# Editing a minibinder against a bacterial transglycosylase

The target was a bacterial protein annotated as a transglycosylase, possibly a single domain of it.

Target sequence: MKVTCDGCNKAFDPTNKMLIEHRMQGDLIEVYFNCPICKKKHHVCWHNSETKNLQKLIHKAENAKDGEKVAEYRDKLKTAMDKLNNRT

Its site spanned strands and loops in the first half of the chain and helices in the second, mixing hydrophobic, polar and charged side chains. The binder was a helical miniprotein of 70 residues.

Starting binder: EEEEEEEERILRFVIILLAYFEDFAEEFGGAAAEIFRKLKEAINEKRSSGEIAEYLIAFIIIYQRFLSAN

Backbone model:
Amino acid sequence: MKVTCDGCNKAFDPTNKMLIEHRMQGDLIEVYFNCPICKKKHHVCWHNSETKNLQKLIHKAENAKDGEKVAEYRDKLKTAMDKLNNRT
Amino acid sequence: EEEEEEEERILRFVIILLAYFEDFAEEFGGAAAEIFRKLKEAINEKRSSGEIAEYLIAFIIIYQRFLSAN
Repeated sequence: MKVTCDGCNKAFDPTNKMLIEHRMQGDLIEVYFNCPICKKKHHVCWHNSETKNLQKLIHKAENAKDGEKVAEYRDKLKTAMDKLNNRT
Repeated sequence: EEEEEEEERILRFVIILLAYFEDFAEEFGGAAAEIFRKLKEAINEKRSSGEIAEYLIAFIIIYQRFLSAN
């Protein structure tokens, strides 16, 4: 599937290796990718140790087919992500 | 006891992004909603991490175009 970068207006094929996690100062990680053509940085989101732990709990709950835990942890994760990323 | 780190990393992104971007996908409509629906479908069908990453990156670019236009 081809996607068009809004920086250079050229199409490229996205790959899973393009997603980068960069540990910032403190307990903060930036997720981003760079356009393979023009190298424009595309910020995706912020996450931290709390959101990473909740993601692990969701994964475990899904594997255990525990729908109540999945719903609980997804709600907590949404709240934590909204707080970390200022809901903007 | 080594894990497939790349597949786990993509699943981590998927779970976080579902929690964070779902409201934006509905608000944007059109192409963004379609890509996000395909992302959710790929997850439910347990497609490869490469396919999931393709839909994820496509959604992020559409989202960023919307932010730039507004």

Every structure and every effect on binding described here was computed, and none was measured. Each mutant was made from the incumbent, the best design up to that point, and compared with it.

## Mutant 1: Ala19 to Val

Ala19, in the binder's first helix, was changed to Val. The starting design had no reliable placement on the target, so the alanine had no contacts to assign. Predicted binding improved, and this mutant became the incumbent. Val19 rested against the target's Leu77 and Lys78. Its branched side chain probably gave the helix a hydrophobic foothold on the leucine and the hydrocarbon stem of the lysine.

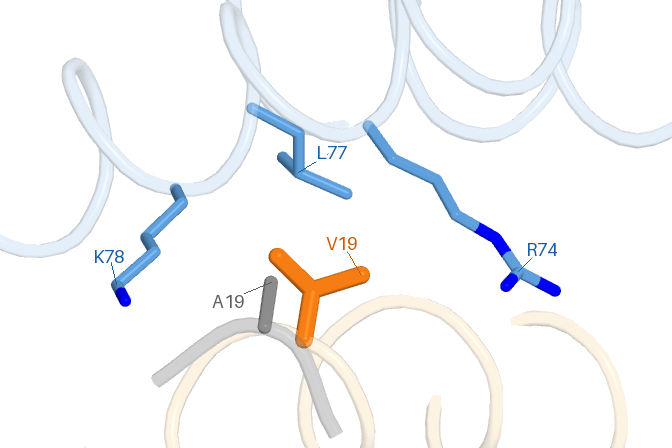
Ala19 to Val beside target Arg74, Leu77 and Lys78, with the old side chain gray, the new one orange and target residues blue. In every panel, a dashed line is a polar contact in that particular model; only those that persist from model to model count as bonds in the text.

## Mutant 2: Leu11 to Met

Binder Leu11, which lay against target His59 from the first helix, became Met. Predicted binding was unchanged, and the leucine stayed. The flexible methionine held no lasting contact, while binder Val19 picked up target Arg74. The His59 contact was either minor or offset by that gain.

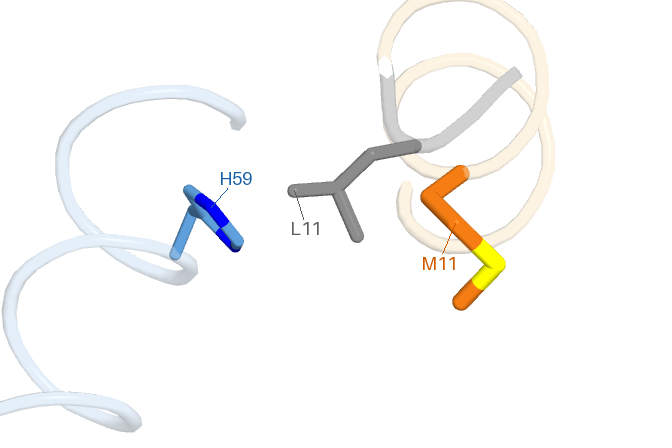
Leu11 to Met near target His59.

## Mutant 3: Gly50 to Gln and Ile61 to Leu

Both edits fell in the binder's third helix, where Gly50 only grazed target Asn16 and Ile61 touched target Val3 and Phe33. The pair improved predicted binding and was carried forward.

Gln50 hydrogen-bonded to the backbone of target Pro14 and Asn16 and leaned on Thr15. Leu61 kept the old partners and added target Phe12 and His42. An amide suits exposed backbone, and leucine may fit this aromatic patch better than isoleucine, but neither edit was tested alone.

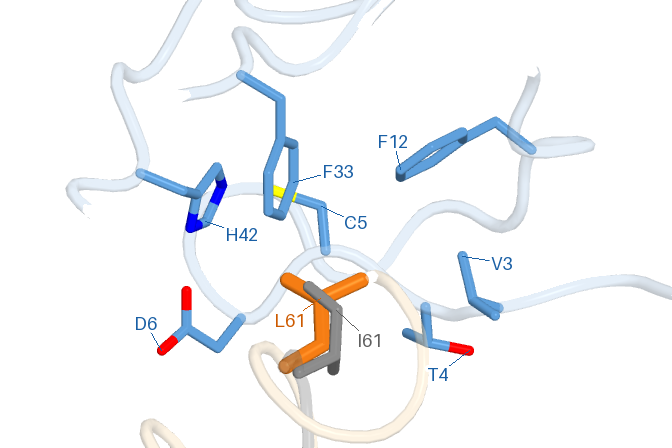
Ile61 to Leu among target Val3, Phe12, Phe33 and His42.

## Mutant 4: Ile43 to Lys and Gln64 to His

Ile43, in the binder's second helix, had no consistent partner, whereas Gln64, in the third, hydrogen-bonded to target His42. With Lys and His in their places, predicted binding improved, giving a new incumbent.

Lys43 formed a salt bridge with target Glu62. His64 packed against target His42 and hydrogen-bonded to the backbone of His43, while binder Ile15, Phe21 and Ile57 also gained contacts. The charge pair, the ring's fit or both could have been responsible.

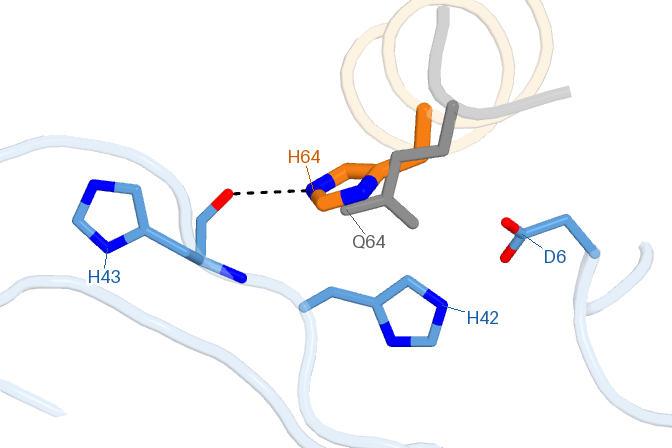
Gln64 to His beside target Asp6, His42 and His43.

## Mutant 5: Leu56 to Ile

In the binder's third helix, Leu56 touched target Leu19 and was replaced by its isomer, Ile. This left predicted binding unchanged, so the incumbent stood. Ile56 met the same leucine, which apparently accepted either shape, although binder Phe13 and Leu17 lost contacts elsewhere.

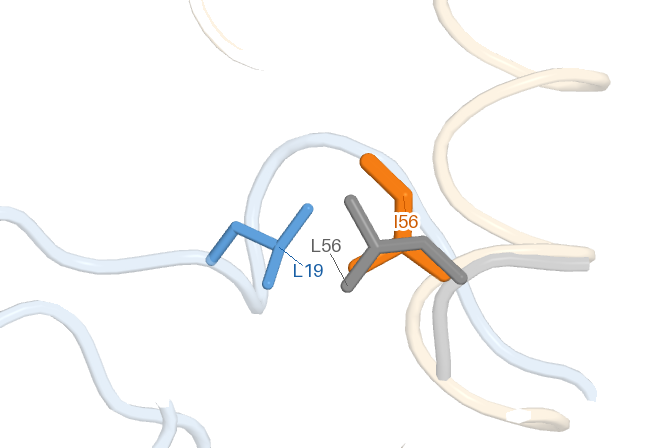
Leu56 to Ile next to target Leu19.

## Mutant 6: Asp23 to Thr and Ile60 to Thr

Threonine replaced both Asp23, which made a salt bridge from the binder's first helix to target Lys78, and Ile60, which lay on target Phe33 and Val44 from the third. Predicted binding was reduced, and both edits were dropped.

The threonines touched the same partners, but Thr23 could not pair charges, and Thr60 offered a smaller, more polar side chain to a hydrophobic surface. Either could have caused the loss.

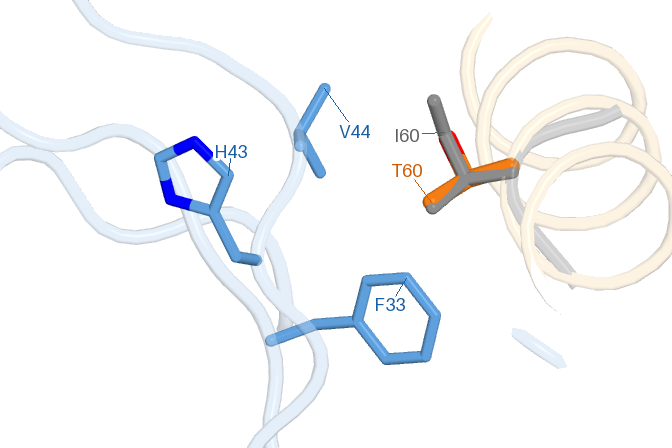
Ile60 to Thr by target Phe33, His43 and Val44.

## Mutant 7: Ile15 to His and Ser49 to Leu

Binder Ile15, in the first helix, contacted target Gln55, Ile58 and His59, and Ser49, in the third, hydrogen-bonded to target Asn16. Changing them to His and Leu made no difference to predicted binding, and neither was kept.

His15 gave up target His59 but added a hydrogen bond to Gln55. Leu49 traded its predecessor's hydrogen bond for simple packing on target Asn16. These exchanges may have cancelled out.

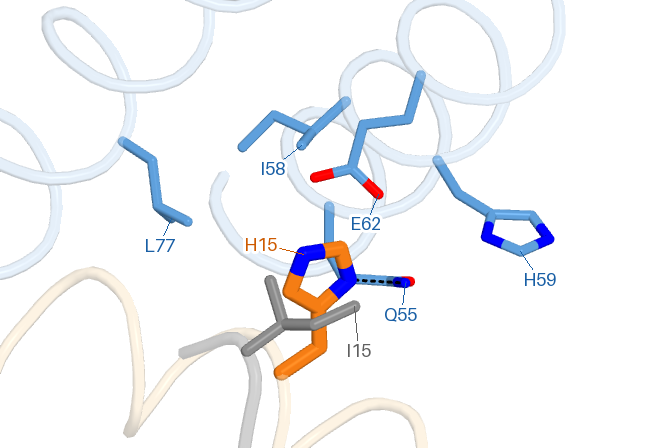
Ile15 to His facing target Gln55, Ile58 and His59.

## Mutant 8: Tyr20 to Asn

Tyr20 reached from the binder's first helix across target Cys45, Met81, Asn85 and Arg87. When it became Asn, predicted binding stayed level, and the incumbent was retained. Asn20 still touched target Met81 and hydrogen-bonded to Arg87, while contacts shifted elsewhere. The large ring seemed dispensable when a polar contact took its place.

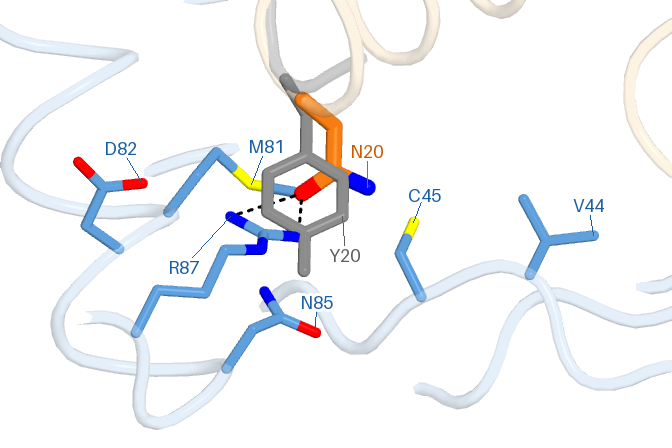
Tyr20 to Asn near target Cys45, Met81, Asn85 and Arg87.

## Mutant 9: Phe13 to Leu

Binder Phe13, in the first helix, pressed against target Leu19, Glu21 and Val31. Substituting Leu improved predicted binding, and the edit was adopted.

Leu13 kept target Glu21 and Val31 but no longer reached Leu19. One helical turn away, binder Arg9 gained a salt bridge with target Glu21. The ring may have crowded this spot, so that a smaller hydrophobic residue let its neighbours settle, even though some packing was lost elsewhere.

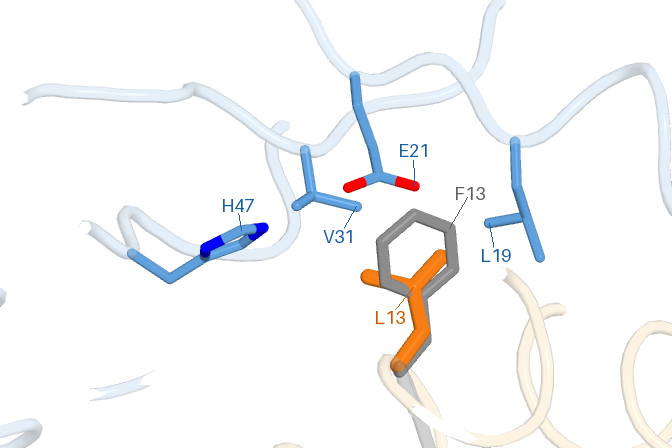
Phe13 to Leu beside target Leu19, Glu21 and Val31.

## Mutant 10: Asp23 to Ile and Glu54 to Asp

Binder Asp23, the partner of target Lys78, became Ile. In the third helix, Glu54, which touched target Met1 and Pro14, was shortened to Asp. Together they reduced predicted binding and were discarded.

Ile23 lay against target Lys78 and Asp82 with no charge to offer, and Asp54 reached only target Met1. As in mutant 6, losing the Lys78 salt bridge accompanied a setback, which suggested that it mattered, though a second edit clouded both cases.

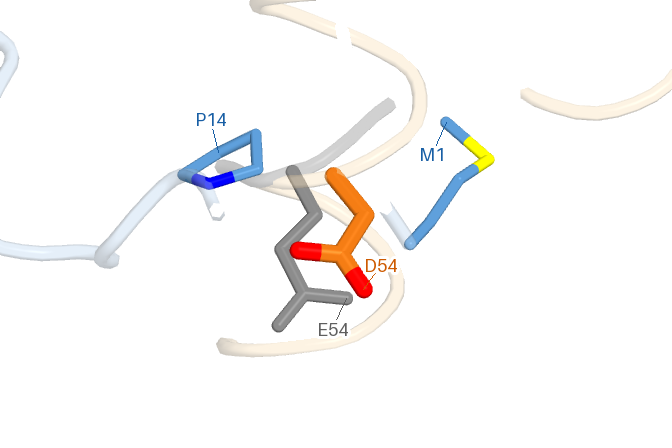
Glu54 to Asp near target Met1 and Pro14.

## Mutant 11: Ile16 to Met and Lys43 to Leu

Ile16, in the binder's first helix, sat among target His47, Gln55 and Met81, while binder Lys43 paired with target Glu62. Once they were changed to Met and Leu, predicted binding was reduced, so the incumbent remained.

Met16 kept target His47 and Gln55 and exchanged Met81 for Thr51 and Leu77. Leu43 found no regular partner. The missing salt bridge was the likelier cause, although this mutant could not separate the edits.

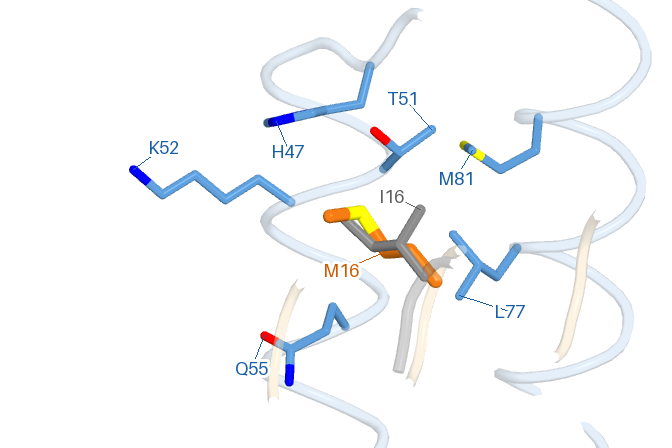
Ile16 to Met amid target His47, Thr51, Gln55, Leu77 and Met81.

## Mutant 12: Glu22 to Lys and Tyr55 to Leu

Glu22, in the binder's first helix, had no persistent target contact, and Tyr55, in the third, touched target Met1. Lys and Leu at these positions left predicted binding where it was and were not retained. Lys22 was likewise unpartnered, and Leu55 still met target Met1, a contact that apparently needed no aromatic ring.

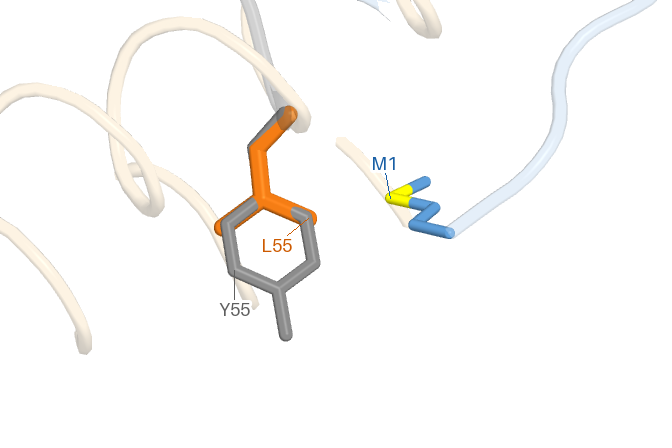
Tyr55 to Leu beside target Met1.

## Mutant 13: Ile16 to Met and Leu56 to Ile

Binder Ile16, against target His47, Gln55 and Met81, again became Met, this time alongside Ile in place of binder Leu56, which touched target Leu19. Predicted binding improved, and both edits entered the incumbent.

Met16 held the isoleucine's partners and extended to target Thr51 and Lys52, while Ile56 stayed on target Leu19. Since Ile56 had been neutral in an earlier design, the longer reach of methionine was the more plausible benefit, though it was never isolated. That reading also pointed to Leu43 as the trouble in mutant 11.

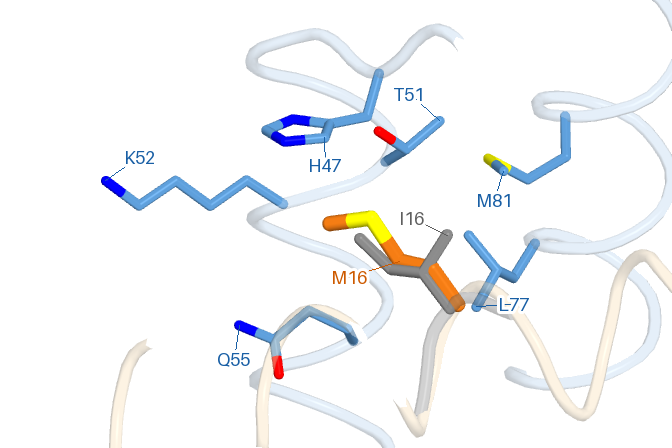
Ile16 to Met with target His47, Thr51, Lys52, Gln55 and Met81.

## Mutant 14: Tyr20 to Phe

This edit removed the hydroxyl of binder Tyr20, which now contacted target Met81, Asn85 and Arg87. No change in predicted binding followed, and tyrosine stayed. Phe20 kept target Met81 and Asn85 but lost Arg87, as did binder Asp23. Tyr, Asn and Phe had all touched target Met81, suggesting a tolerant position.

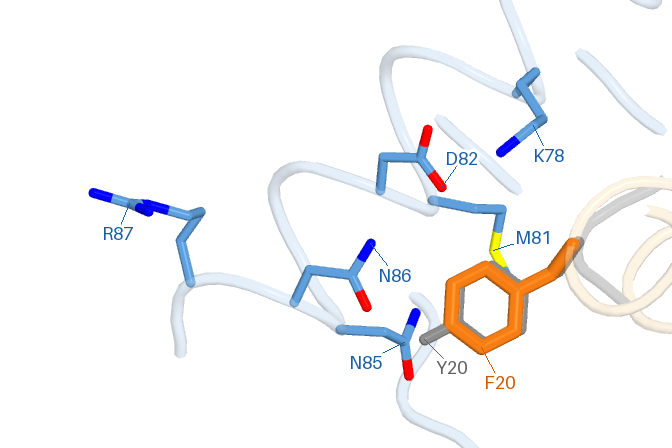
Tyr20 to Phe by target Met81, Asn85 and Arg87.

## Mutant 15: Leu13 to Phe

Binder Leu13, by now touching only target Val31, was returned to Phe. The reversal reduced predicted binding, and leucine was kept.

Phe13 regained target Leu19 and Glu21, but the salt bridge from binder Asp23 to target Arg87 disappeared, as did packing between binder His64 and target His43. Mutant 14 had lost those without penalty, so local crowding was the more likely explanation. Touching more of the target did not mean fitting it better.

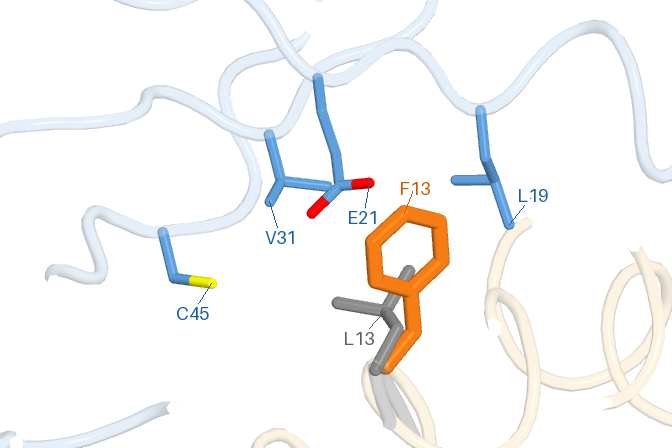
Leu13 to Phe beside target Leu19, Glu21 and Val31.

## Mutant 16: Arg12 to Tyr

Arg12, in the binder's first helix, lay against target Lys52 and Gln55, its positive charge close to the lysine's. With Tyr there, predicted binding was unchanged, and the edit was set aside. Tyr12 contacted target Gln55, Lys56 and His59, but binder Ile15, Met16 and Leu17 each lost a partner. Any relief from charge repulsion may have been offset by looser packing.

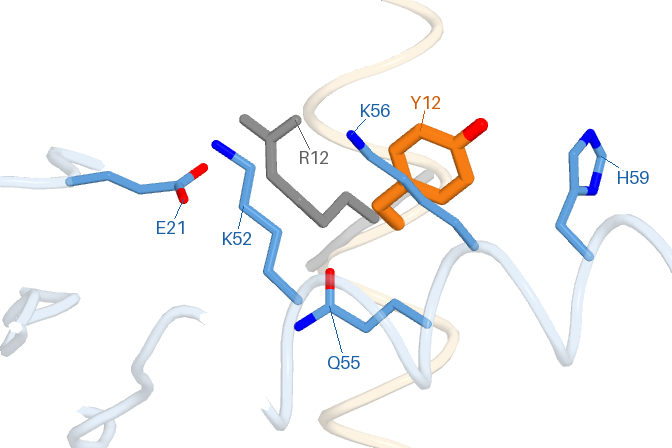
Arg12 to Tyr near target Lys52, Gln55, Lys56 and His59.

## Mutant 17: Glu1 to Asn

Glu1, in the loop at the binder's N-terminus, had no stable contact with the target and was changed to Asn. Predicted binding improved, making this the incumbent. Asn1 had no partner either, and binder Ser49 lost its hydrogen bond to target Asn16. The contacts did not explain the gain.

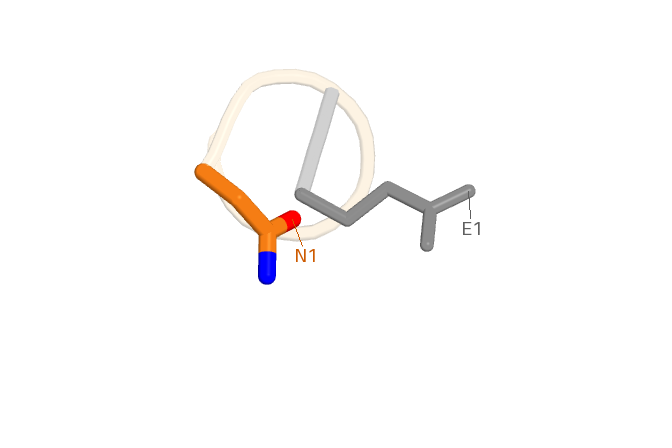
Glu1 to Asn, with no target residue near enough to be drawn.

## Mutant 18: Arg9 to Tyr

From the binder's first helix, Arg9 hydrogen-bonded to the backbone of target Asn16 and Leu19 and formed a salt bridge with Glu21. Replacing it with Tyr reduced predicted binding, and arginine was retained. Tyr9 merely rested on target Glu21. A neutral ring presumably could not stand in for a guanidinium group that supplied both charge and several hydrogen-bond donors.

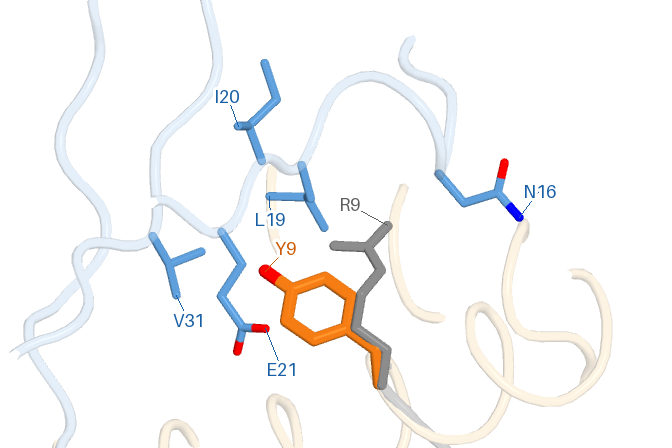
Arg9 to Tyr near target Asn16, Leu19 and Glu21.

## The final design

Mutant 17 was the best design overall, with a confidently modelled interface and predicted binding greatly improved over the start. It carried Asn1, Leu13, Met16, Val19, Lys43, Gln50, Ile56, Leu61 and His64.

Final binder: NEEEEEEERILRLVIMLLVYFEDFAEEFGGAAAEIFRKLKEAKNEKRSSQEIAEYIIAFILIYHRFLSAN

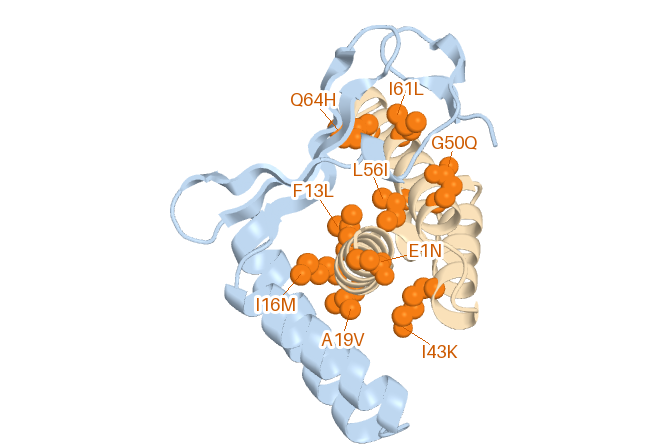
The whole final complex, with the target pale blue, the binder pale orange and side chains that differ from the start as orange spheres.

## What this target wants from a binder

On the binder's first helix, the predictions favored aliphatic side chains of the right size. Single edits supported Val19 against target Leu77 and Lys78, and Leu13 against target Val31. Met16, reaching between target His47, Gln55 and Met81, was favored on less direct evidence.

On the third helix, the preferred models placed hydrophobic Ile57, Ile60 and Leu61 over the patch formed by target Val3, Phe12, Phe33 and Val44. Binder Gln50 and His64 flanked them with hydrogen bonds to target backbone. These assignments rested on paired edits or on contacts alone.

The predictions also favored complementary charges, most clearly binder Arg9 with target Glu21 and the nearby backbone. Paired edits pointed to an acid at binder position 23 for target Lys78 and Arg87, and a base at position 43 for target Glu62. Binder positions 11, 12, 20 and 55 tolerated the alternatives tried.

The choices to avoid, by these predictions, were phenylalanine at binder position 13, tyrosine in place of Arg9 and, less certainly, neutral residues at 23 or 43, a small polar residue at 60 and a shorter side chain at 54.